A tryptophan on a strand of bacterial L-2,4-diaminobutyric acid acetyltransferase marked the site for this 76-residue minibinder, along with neighbouring aromatic side chains and loops bearing acidic ones. All structures and binding effects here were computed estimates, which only experiments could confirm.

Target: MNTISDTRPSIVPIKDESGIFVRKPKITDGPAITAMVRESGILDVNSDYAYLLMCTHFSMTCAIAEKDSEHAAFVTAYIPPEQQDTLFIWQICVRPAYQRLGLGVQLINALLDRIECRHVRFVEATINPSNLASQKLFQSLAEQYGTACKTSDFFTKDLFGSSHHEDEVLYKVGPLR

Starting binder: GDDDEDLARRYRQMRQFFKLMKSYLSQKSPKANDEKRQRAFDLMLEFLKEMRENGFRGADEIFKRYFKRLEAIFDE

Here is the predicted structure of the unmutated complex.
């Protein structure tokens, strides 16, 4: 017999992920985020100030995954002001020791469950064509929600009117509902 | 080459920082008057101009200076 005393589902997720705990970052997480970035071998060390901002002003759309009291992964994201229904994933990093455990999808799902993301219907990122892990992550997310994973060339326009074709491809998952 | 890829990386970093500034402004603008919004927008344009003048180098240090100034507008 179950031990639930209330017939309503809890707001807290009912899934227990074998010692995985996802939370908002705090300013004291800066060194751990920096360490994960360095361990990845692909992220720019010159972005350490931006990671501190992720732990402060942007913490409501960022997350850290812990496993067995160790930092295992992080996600940084924001909601673009011109696309209030979209969660844009800036970076997602899973430490090698914790890869292939589905933490990337778990992190994004944790963000989507937050009150700050209640209006989000799409998840976007720009992904390098050589980054197969991130491509698979977005495909897995779309499969989980029974929705599309669309790609397009990514163009940006500078304030001087020049259009720039980015090397990365825009991935868009949704509508999520 | 390396210099083309390096320029593309520097441009992407600058663009990411600009998007962070826009997101911060979006958080603060609904409660701010028009004068503060205009000053913040002008500051963001100054950031882009300085980045361009520096060949998109030094983005972390330049971003830090401008983001602190942006915060100061909304802390008044």
């Amino acid at each position: 017999m179950n031990t639930i005393s209330d017939t309503r589902p809890s707001i807290v997720p009912i899934k227990d992920e074998s010692g995985i705990f996802v939370r908002k970052p705090k300013i004291t997480d800066g060194p751990a985020i920096t360490a994960m970035v360095r361990e990845s071998g692909i992220l720019d060390v010159n972005s350490d100030y931006a990671y501190l901002l992720m732990c402060t002003h942007f913490s409501m759309t960022c997350a850290i995954a812990e496993k067995d009291s160790e930092h295992a992964a992080f996600v940084t994201a924001y909601i673009p002001p011109e696309q209030q229904d979209t969660l844009f994933i800036w970076q997602i990093c899973v430490r090698p020791a914790y890869q292939r455990l589905g933490l990337g999808v778990q992190l994004i799902n944790a963000l989507l469950d937050r009150i700050e993301c209640r209006h989000v219907r799409f998840v976007e990122a720009t992904i390098n064509p050589s980054n197969l892990a991130s491509q698979k992550l977005f495909q897995s997310l779309a499969e989980q929600y029974g929705t599309a994973c669309k790609t397009s060339d990514f163009f940006t326009k500078d304030l001087f009117g020049s259009s720039h074709h980015e090397d990365e491809v825009l991935y868009k998952v949704g509508p999520l509902r | 080459g390396d210099d083309d890829e390096d320029l593309a990386r520097r441009y992407r970093q600058m663009r990411q920082f600009f998007k962070l500034m826009k997101s911060y402004l979006s958080q603060k603008s609904p409660k701010a008057n028009d004068e503060k919004r205009q000053r913040a927008f002008d500051l963001m344009l100054e950031f882009l101009k300085e980045m361009r003048e520096n060949g998109f180098r030094g983005a972390d240090e330049i971003f830090k200076r401008y983001f602190k100034r942006l915060e100061a507008i909304f802390d008044e």

The binder's helix 1 lay across the target's Trp90, Tyr78 and Phe58, helix 2 met Leu159 and Phe160, and helix 3 covered Tyr49, Leu53 and His57. Each step was compared with the parent, meaning the best design so far. Substituted residues always belonged to the binder, and their partners to the target.

Step 1 changed Ser26 to Asp and Phe67 to Asp. The serine had touched Pro81, and the phenylalanine Leu53 and His57. Interaction was predicted to be strongly disfavoured, and no reliable pose emerged. Putting a charge against Leu53 was plausibly costly, but the two effects were not separated.

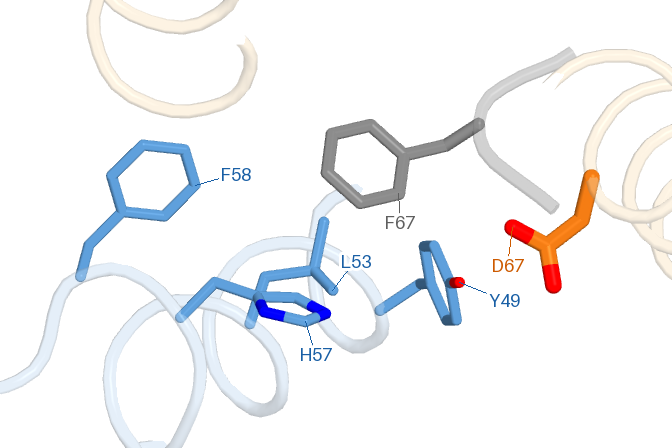
Phe67 to Asp overlaid on the parent's pose, with the old side chain gray, the new one orange, and target Tyr49, Leu53, His57 and Phe58 blue. Here and below, any dashes link polar atoms that lie close in one sampled model; a bond that most other predictions lack is treated as absent in the text.

Step 2 changed Tyr11 to Asn in helix 1, where the ring had rested on Glu166. The variant was expected to bind far more weakly than the parent. It could not be placed with confidence, perhaps because asparagine was too short to reach that loop.

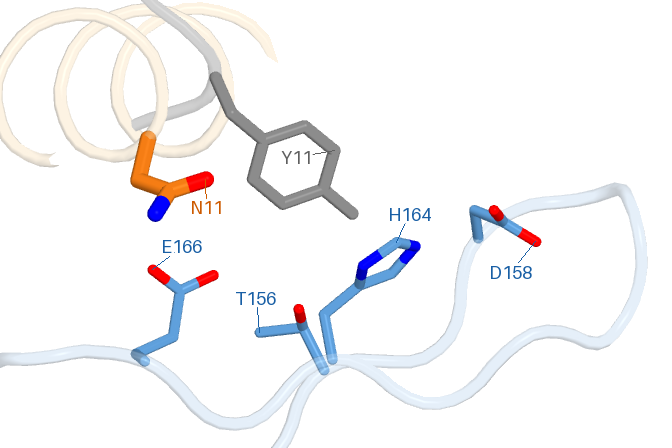
Tyr11 to Asn overlaid on the parent's pose, near target Thr156, His164 and Glu166.

Step 3 changed Arg52 to Gln in helix 2, opposite Phe160. Adding this substitution made computed binding much weaker and left the pose uncertain. Arginine's long chain and flat, charged tip may have covered the aromatic ring better than glutamine could.

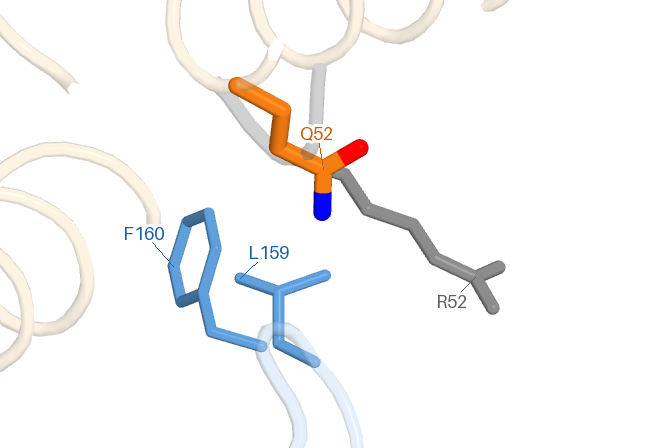
Arg52 to Gln beside target Leu159 and Phe160.

Step 4 changed Glu71 to Met in helix 3, where the carboxylate had hydrogen-bonded to His57. The modelled interaction was heavily disfavoured. No dependable pose remained, possibly because methionine could not replace that polar contact.

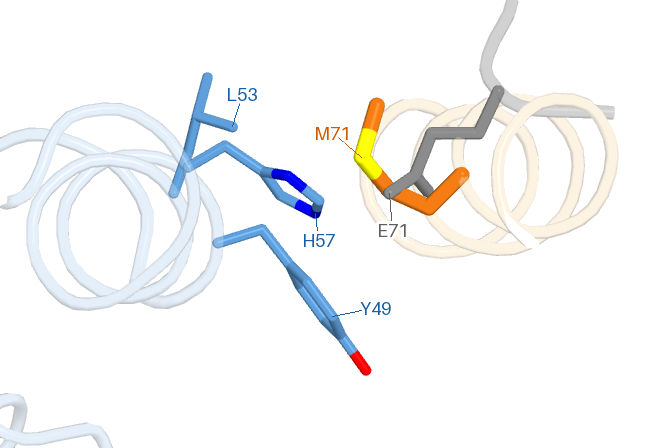
Glu71 to Met beside target Tyr49, Leu53 and His57.

Step 5 changed Lys19 to Met, at a helix 1 position lying against Tyr78. This variant was predicted to bind far more strongly and became the parent. Met19 kept the Tyr78 contact, while the binder's Leu48 gained one with Phe160. Methionine probably offered similar reach without the cost of partly burying a charge.

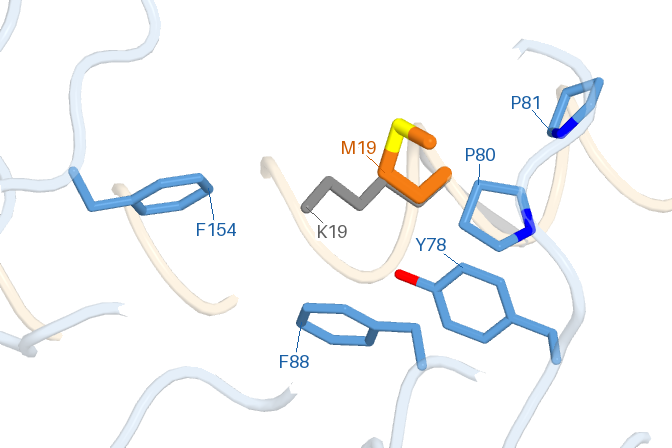
Lys19 to Met among target Tyr78, Pro80, Phe88 and Phe154.

Step 6 changed Tyr11 to Phe. In the new parent, the tyrosine hydrogen-bonded to Thr156 and leaned on His164 and Glu166. The substitution was expected to weaken binding greatly. No convincing pose was found, suggesting that the hydroxyl mattered in this background.

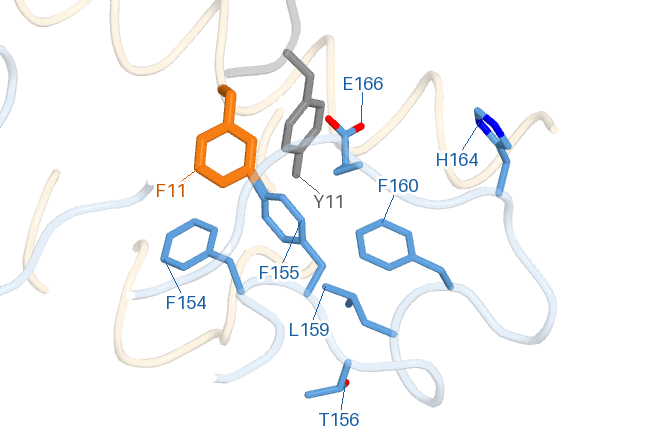
Tyr11 to Phe near target Thr156, His164 and Glu166.

Step 7 combined Lys22 to Phe with Leu48 to Met. The lysine had touched Pro81 and formed a salt bridge with Glu82, while the leucine met Phe160. Interaction was computed to be strongly disfavoured, with no trustworthy pose. Either losing the charge pair or trading a branched side chain for a more flexible one could have been responsible.

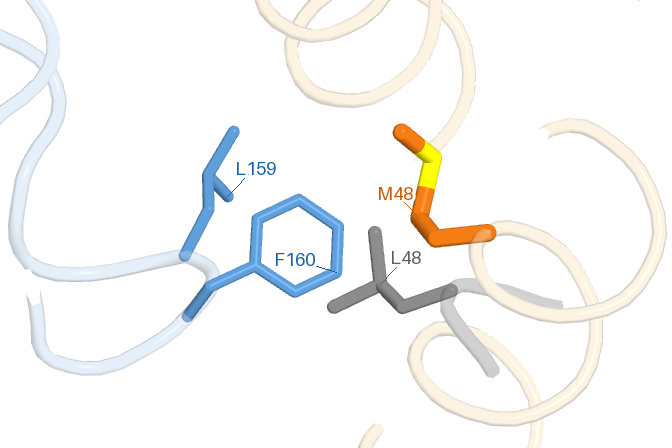
Leu48 to Met overlaid on the parent's pose, beside target Leu159 and Phe160.

Step 8 changed Phe17 to Glu and Ser26 to Asp, both in helix 1. The ring had contacted Asn46 and Ala50, and the serine Pro81. Predicted binding fell far below the parent's. The binder shifted, with Glu17 hydrogen-bonding to Asn46 and Ser47 and touching Trp90. Asp26 stayed on Pro81 but sat near the like-charged Glu82. The binder's Arg15 gained a salt bridge to Glu168, while its Arg12 lost one to Asp167. The new polar contacts apparently did not repay the repulsion and lost aromatic packing.

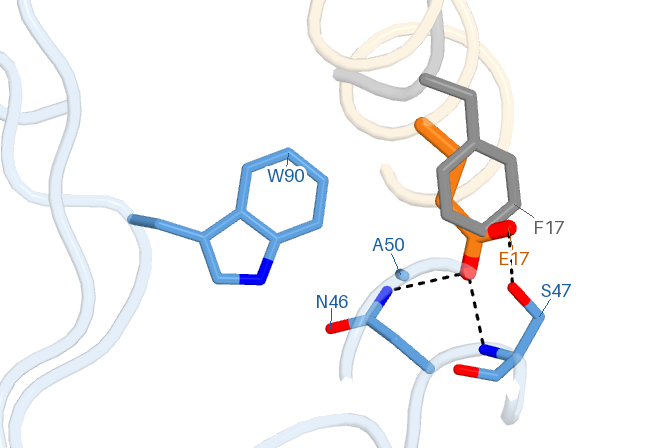
Phe17 to Glu among target Asn46, Ser47, Ala50 and Trp90.

Step 9 changed Ser26 to Asp alone, next to Pro81. This made modelled binding much weaker. Aspartate still touched the proline, so the contacts did not explain the drop, though a carboxylate may have been unwelcome near an acidic loop. The loss in step 8 therefore could not be pinned on Glu17.

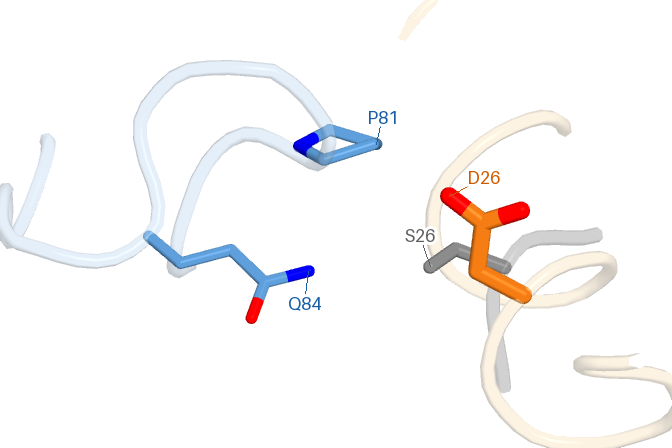
Ser26 to Asp beside target Pro81 and Gln84.

Step 10 changed Gln27 to Thr in helix 1, where the amide had hydrogen-bonded to the backbone of His57. Interaction was predicted to be sharply disfavoured, and the placement became unreliable. A short, beta-branched residue may have suited this helical position poorly.

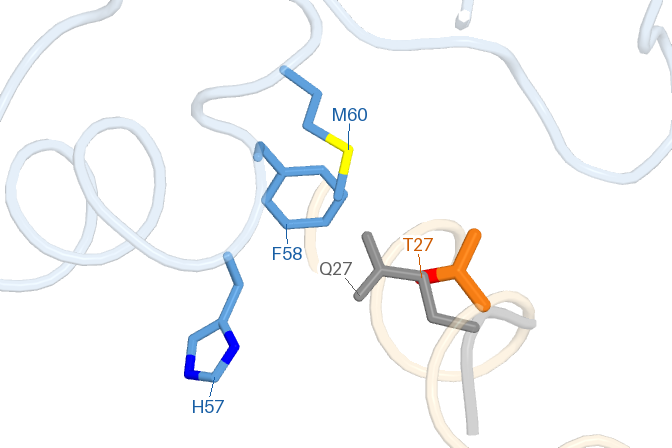
Gln27 to Thr near target His57, Phe58 and Met60.

Step 11 changed Tyr24 to Phe, another helix 1 neighbour of His57. The variant was expected to bind far less well than the parent and had no settled pose. The tyrosine had shown only a packing contact, so why its hydroxyl mattered was unclear.

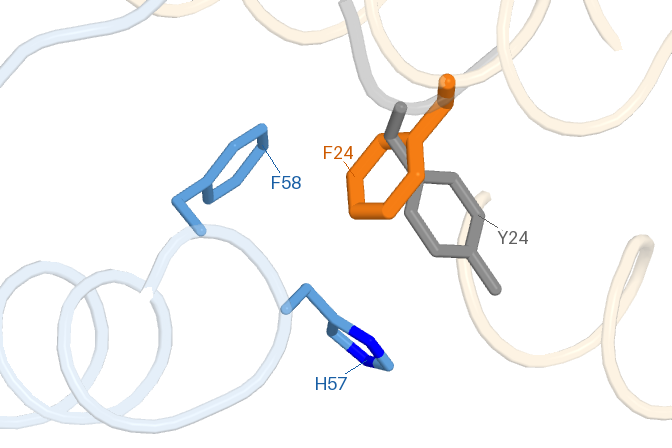
Tyr24 to Phe overlaid on the parent's pose, beside target His57 and Phe58.

Step 12 paired Gln13 to Phe with Leu48 to Phe. The glutamine had hydrogen-bonded to Asn46, and the leucine had rested on Phe160. Adding both made computed binding much weaker, without a credible pose. A lost hydrogen bond or crowding by either ring might have accounted for it.

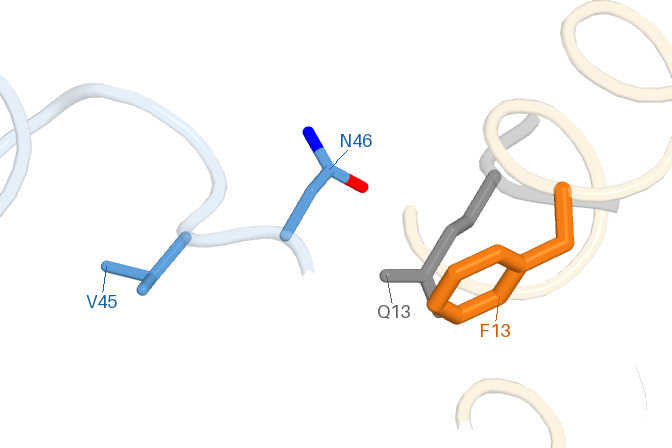
Gln13 to Phe overlaid on the parent's pose, beside target Val45 and Asn46.

Step 13 changed Lys64 to Ile and Glu71 to Tyr in helix 3. The lysine had lain along Tyr49, and the glutamate had hydrogen-bonded to Tyr49 and His57. The predicted interaction was strongly disfavoured, and the pose was again doubtful. This fitted a need for the carboxylate, as in step 4, although Ile64 could have contributed.

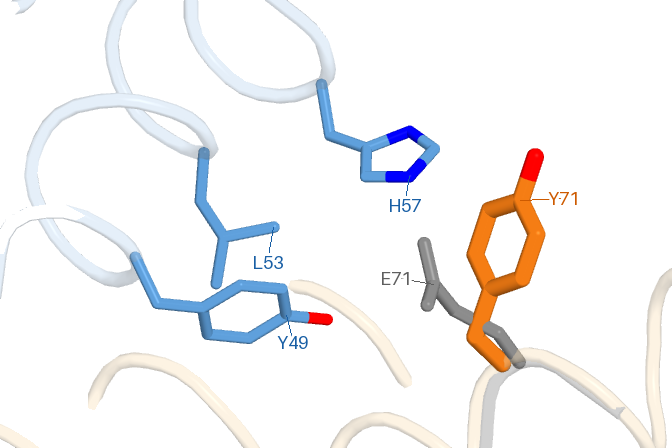
Glu71 to Tyr overlaid on the parent's pose, near target Tyr49, Leu53 and His57.

Step 14 combined Tyr11 to Phe with Ser23 to Val. The tyrosine had engaged Thr156, His164 and Glu166, while the serine, further along helix 1, touched Phe58. The variant was predicted to bind more strongly and became the parent. Phe11 kept His164 and Glu166 but lacked the Thr156 hydrogen bond, and Val23 reached Phe58, Tyr78 and Pro81. The binder's Met19 picked up Pro80, and its Gln27 let go of the His57 backbone. Since Phe11 alone had fared badly on the same parent, valine evidently made the difference, probably by filling a hydrophobic gap well enough to make both hydrogen bonds dispensable.

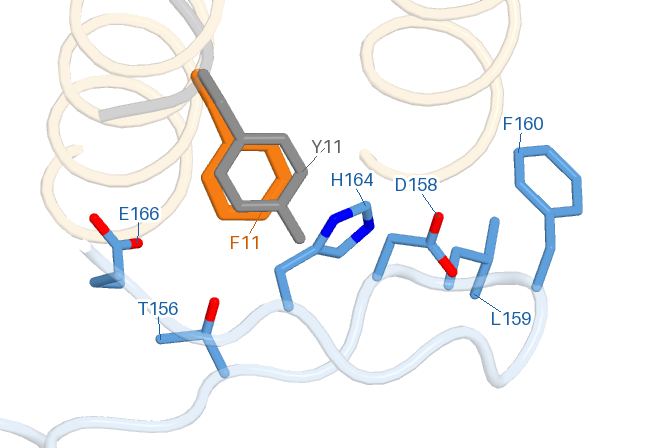
Tyr11 to Phe near target Thr156, Leu159, His164 and Glu166.

Step 15 changed Phe18 to Tyr and Ser26 to Asp in helix 1. The phenylalanine had no lasting target contact, and the serine still met Pro81. Together they were expected to weaken binding. Tyr18 found no steady partner either, and Asp26 remained on Pro81. The binder's Met14, Arg15 and Phe56 gained contacts with Leu159, Glu168 and Phe160 respectively, which left the decline unexplained, though step 9 made aspartate the likelier cause.

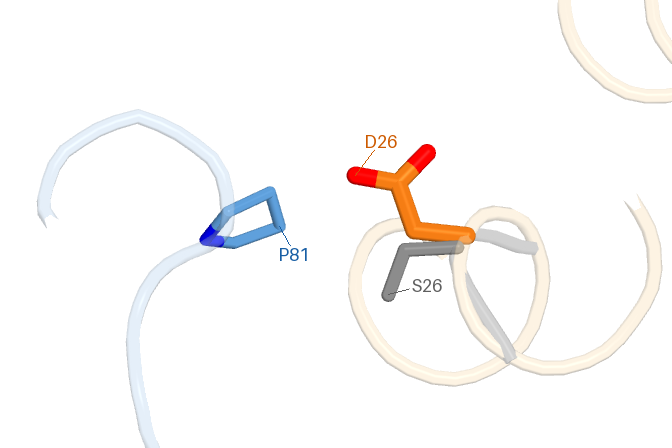
Ser26 to Asp beside target Pro81.

Step 16 paired Ser26 to Asp, at the Pro81 contact, with Asp34 to Ala, at a helix 2 position without a regular target partner. Interaction was computed to be heavily disfavoured, and the binder could not be reliably placed. Asp26 was again the suspect, but Ala34 was never tested alone.

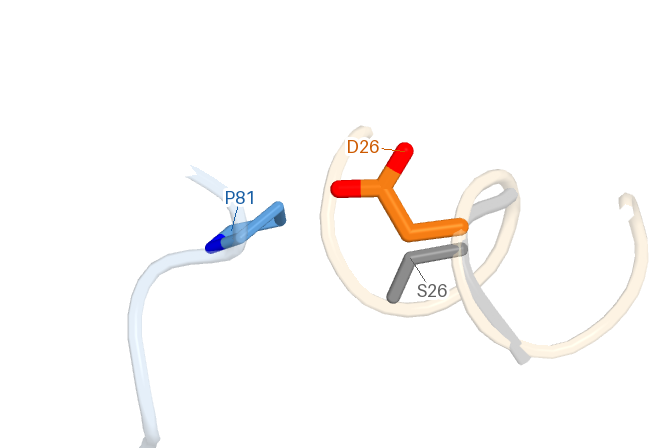
Ser26 to Asp overlaid on the parent's pose, beside target Pro81.

The best design came from step 14 and carried Tyr11 to Phe, Lys19 to Met and Ser23 to Val. Its interface was modelled with confidence, and its predicted binding was far better than the starting binder's.

Final binder: GDDDEDLARRFRQMRQFFMLMKVYLSQKSPKANDEKRQRAFDLMLEFLKEMRENGFRGADEIFKRYFKRLEAIFDE

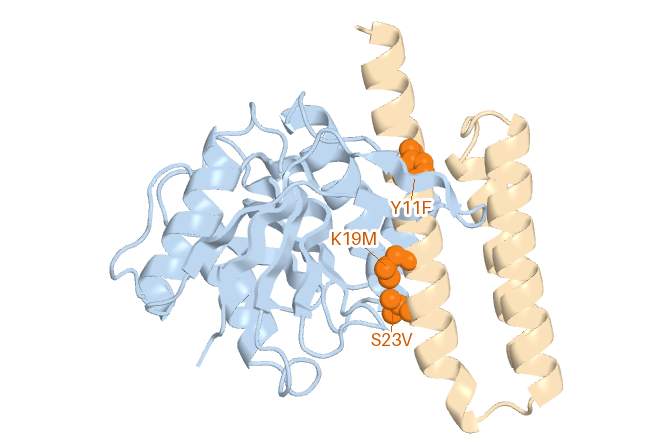
The final complex, with the target pale blue, the binder pale orange, and side chains that differ from the start as orange spheres.

Overall, the predictions favoured a binder with an uncharged, hydrophobic middle on helix 1: Met19 and Val23 against the target's Tyr78, Phe58 and nearby prolines, alongside Phe17 and Leu20 on Trp90. Position 11 did best with an aromatic ring, and phenylalanine was tolerated only together with Val23. Around that centre, the favoured design kept Arg12, Arg15 and Lys22 facing the target's acidic loops, Tyr24 on His57, and glutamine at 13 and 27. Helix 2 presented Leu45 and Leu48 to Leu159 and Arg52 to Phe160, while helix 3 set Phe63 and Phe67 on Tyr49 and Leu53, with Glu71 hydrogen-bonded to His57. Some of these positions were never varied, or varied only in pairs. The clearest predicted liabilities were aspartate at 26, shorter side chains at 27 or 52, asparagine at 11, and removal of the Tyr24 hydroxyl or the Glu71 carboxylate.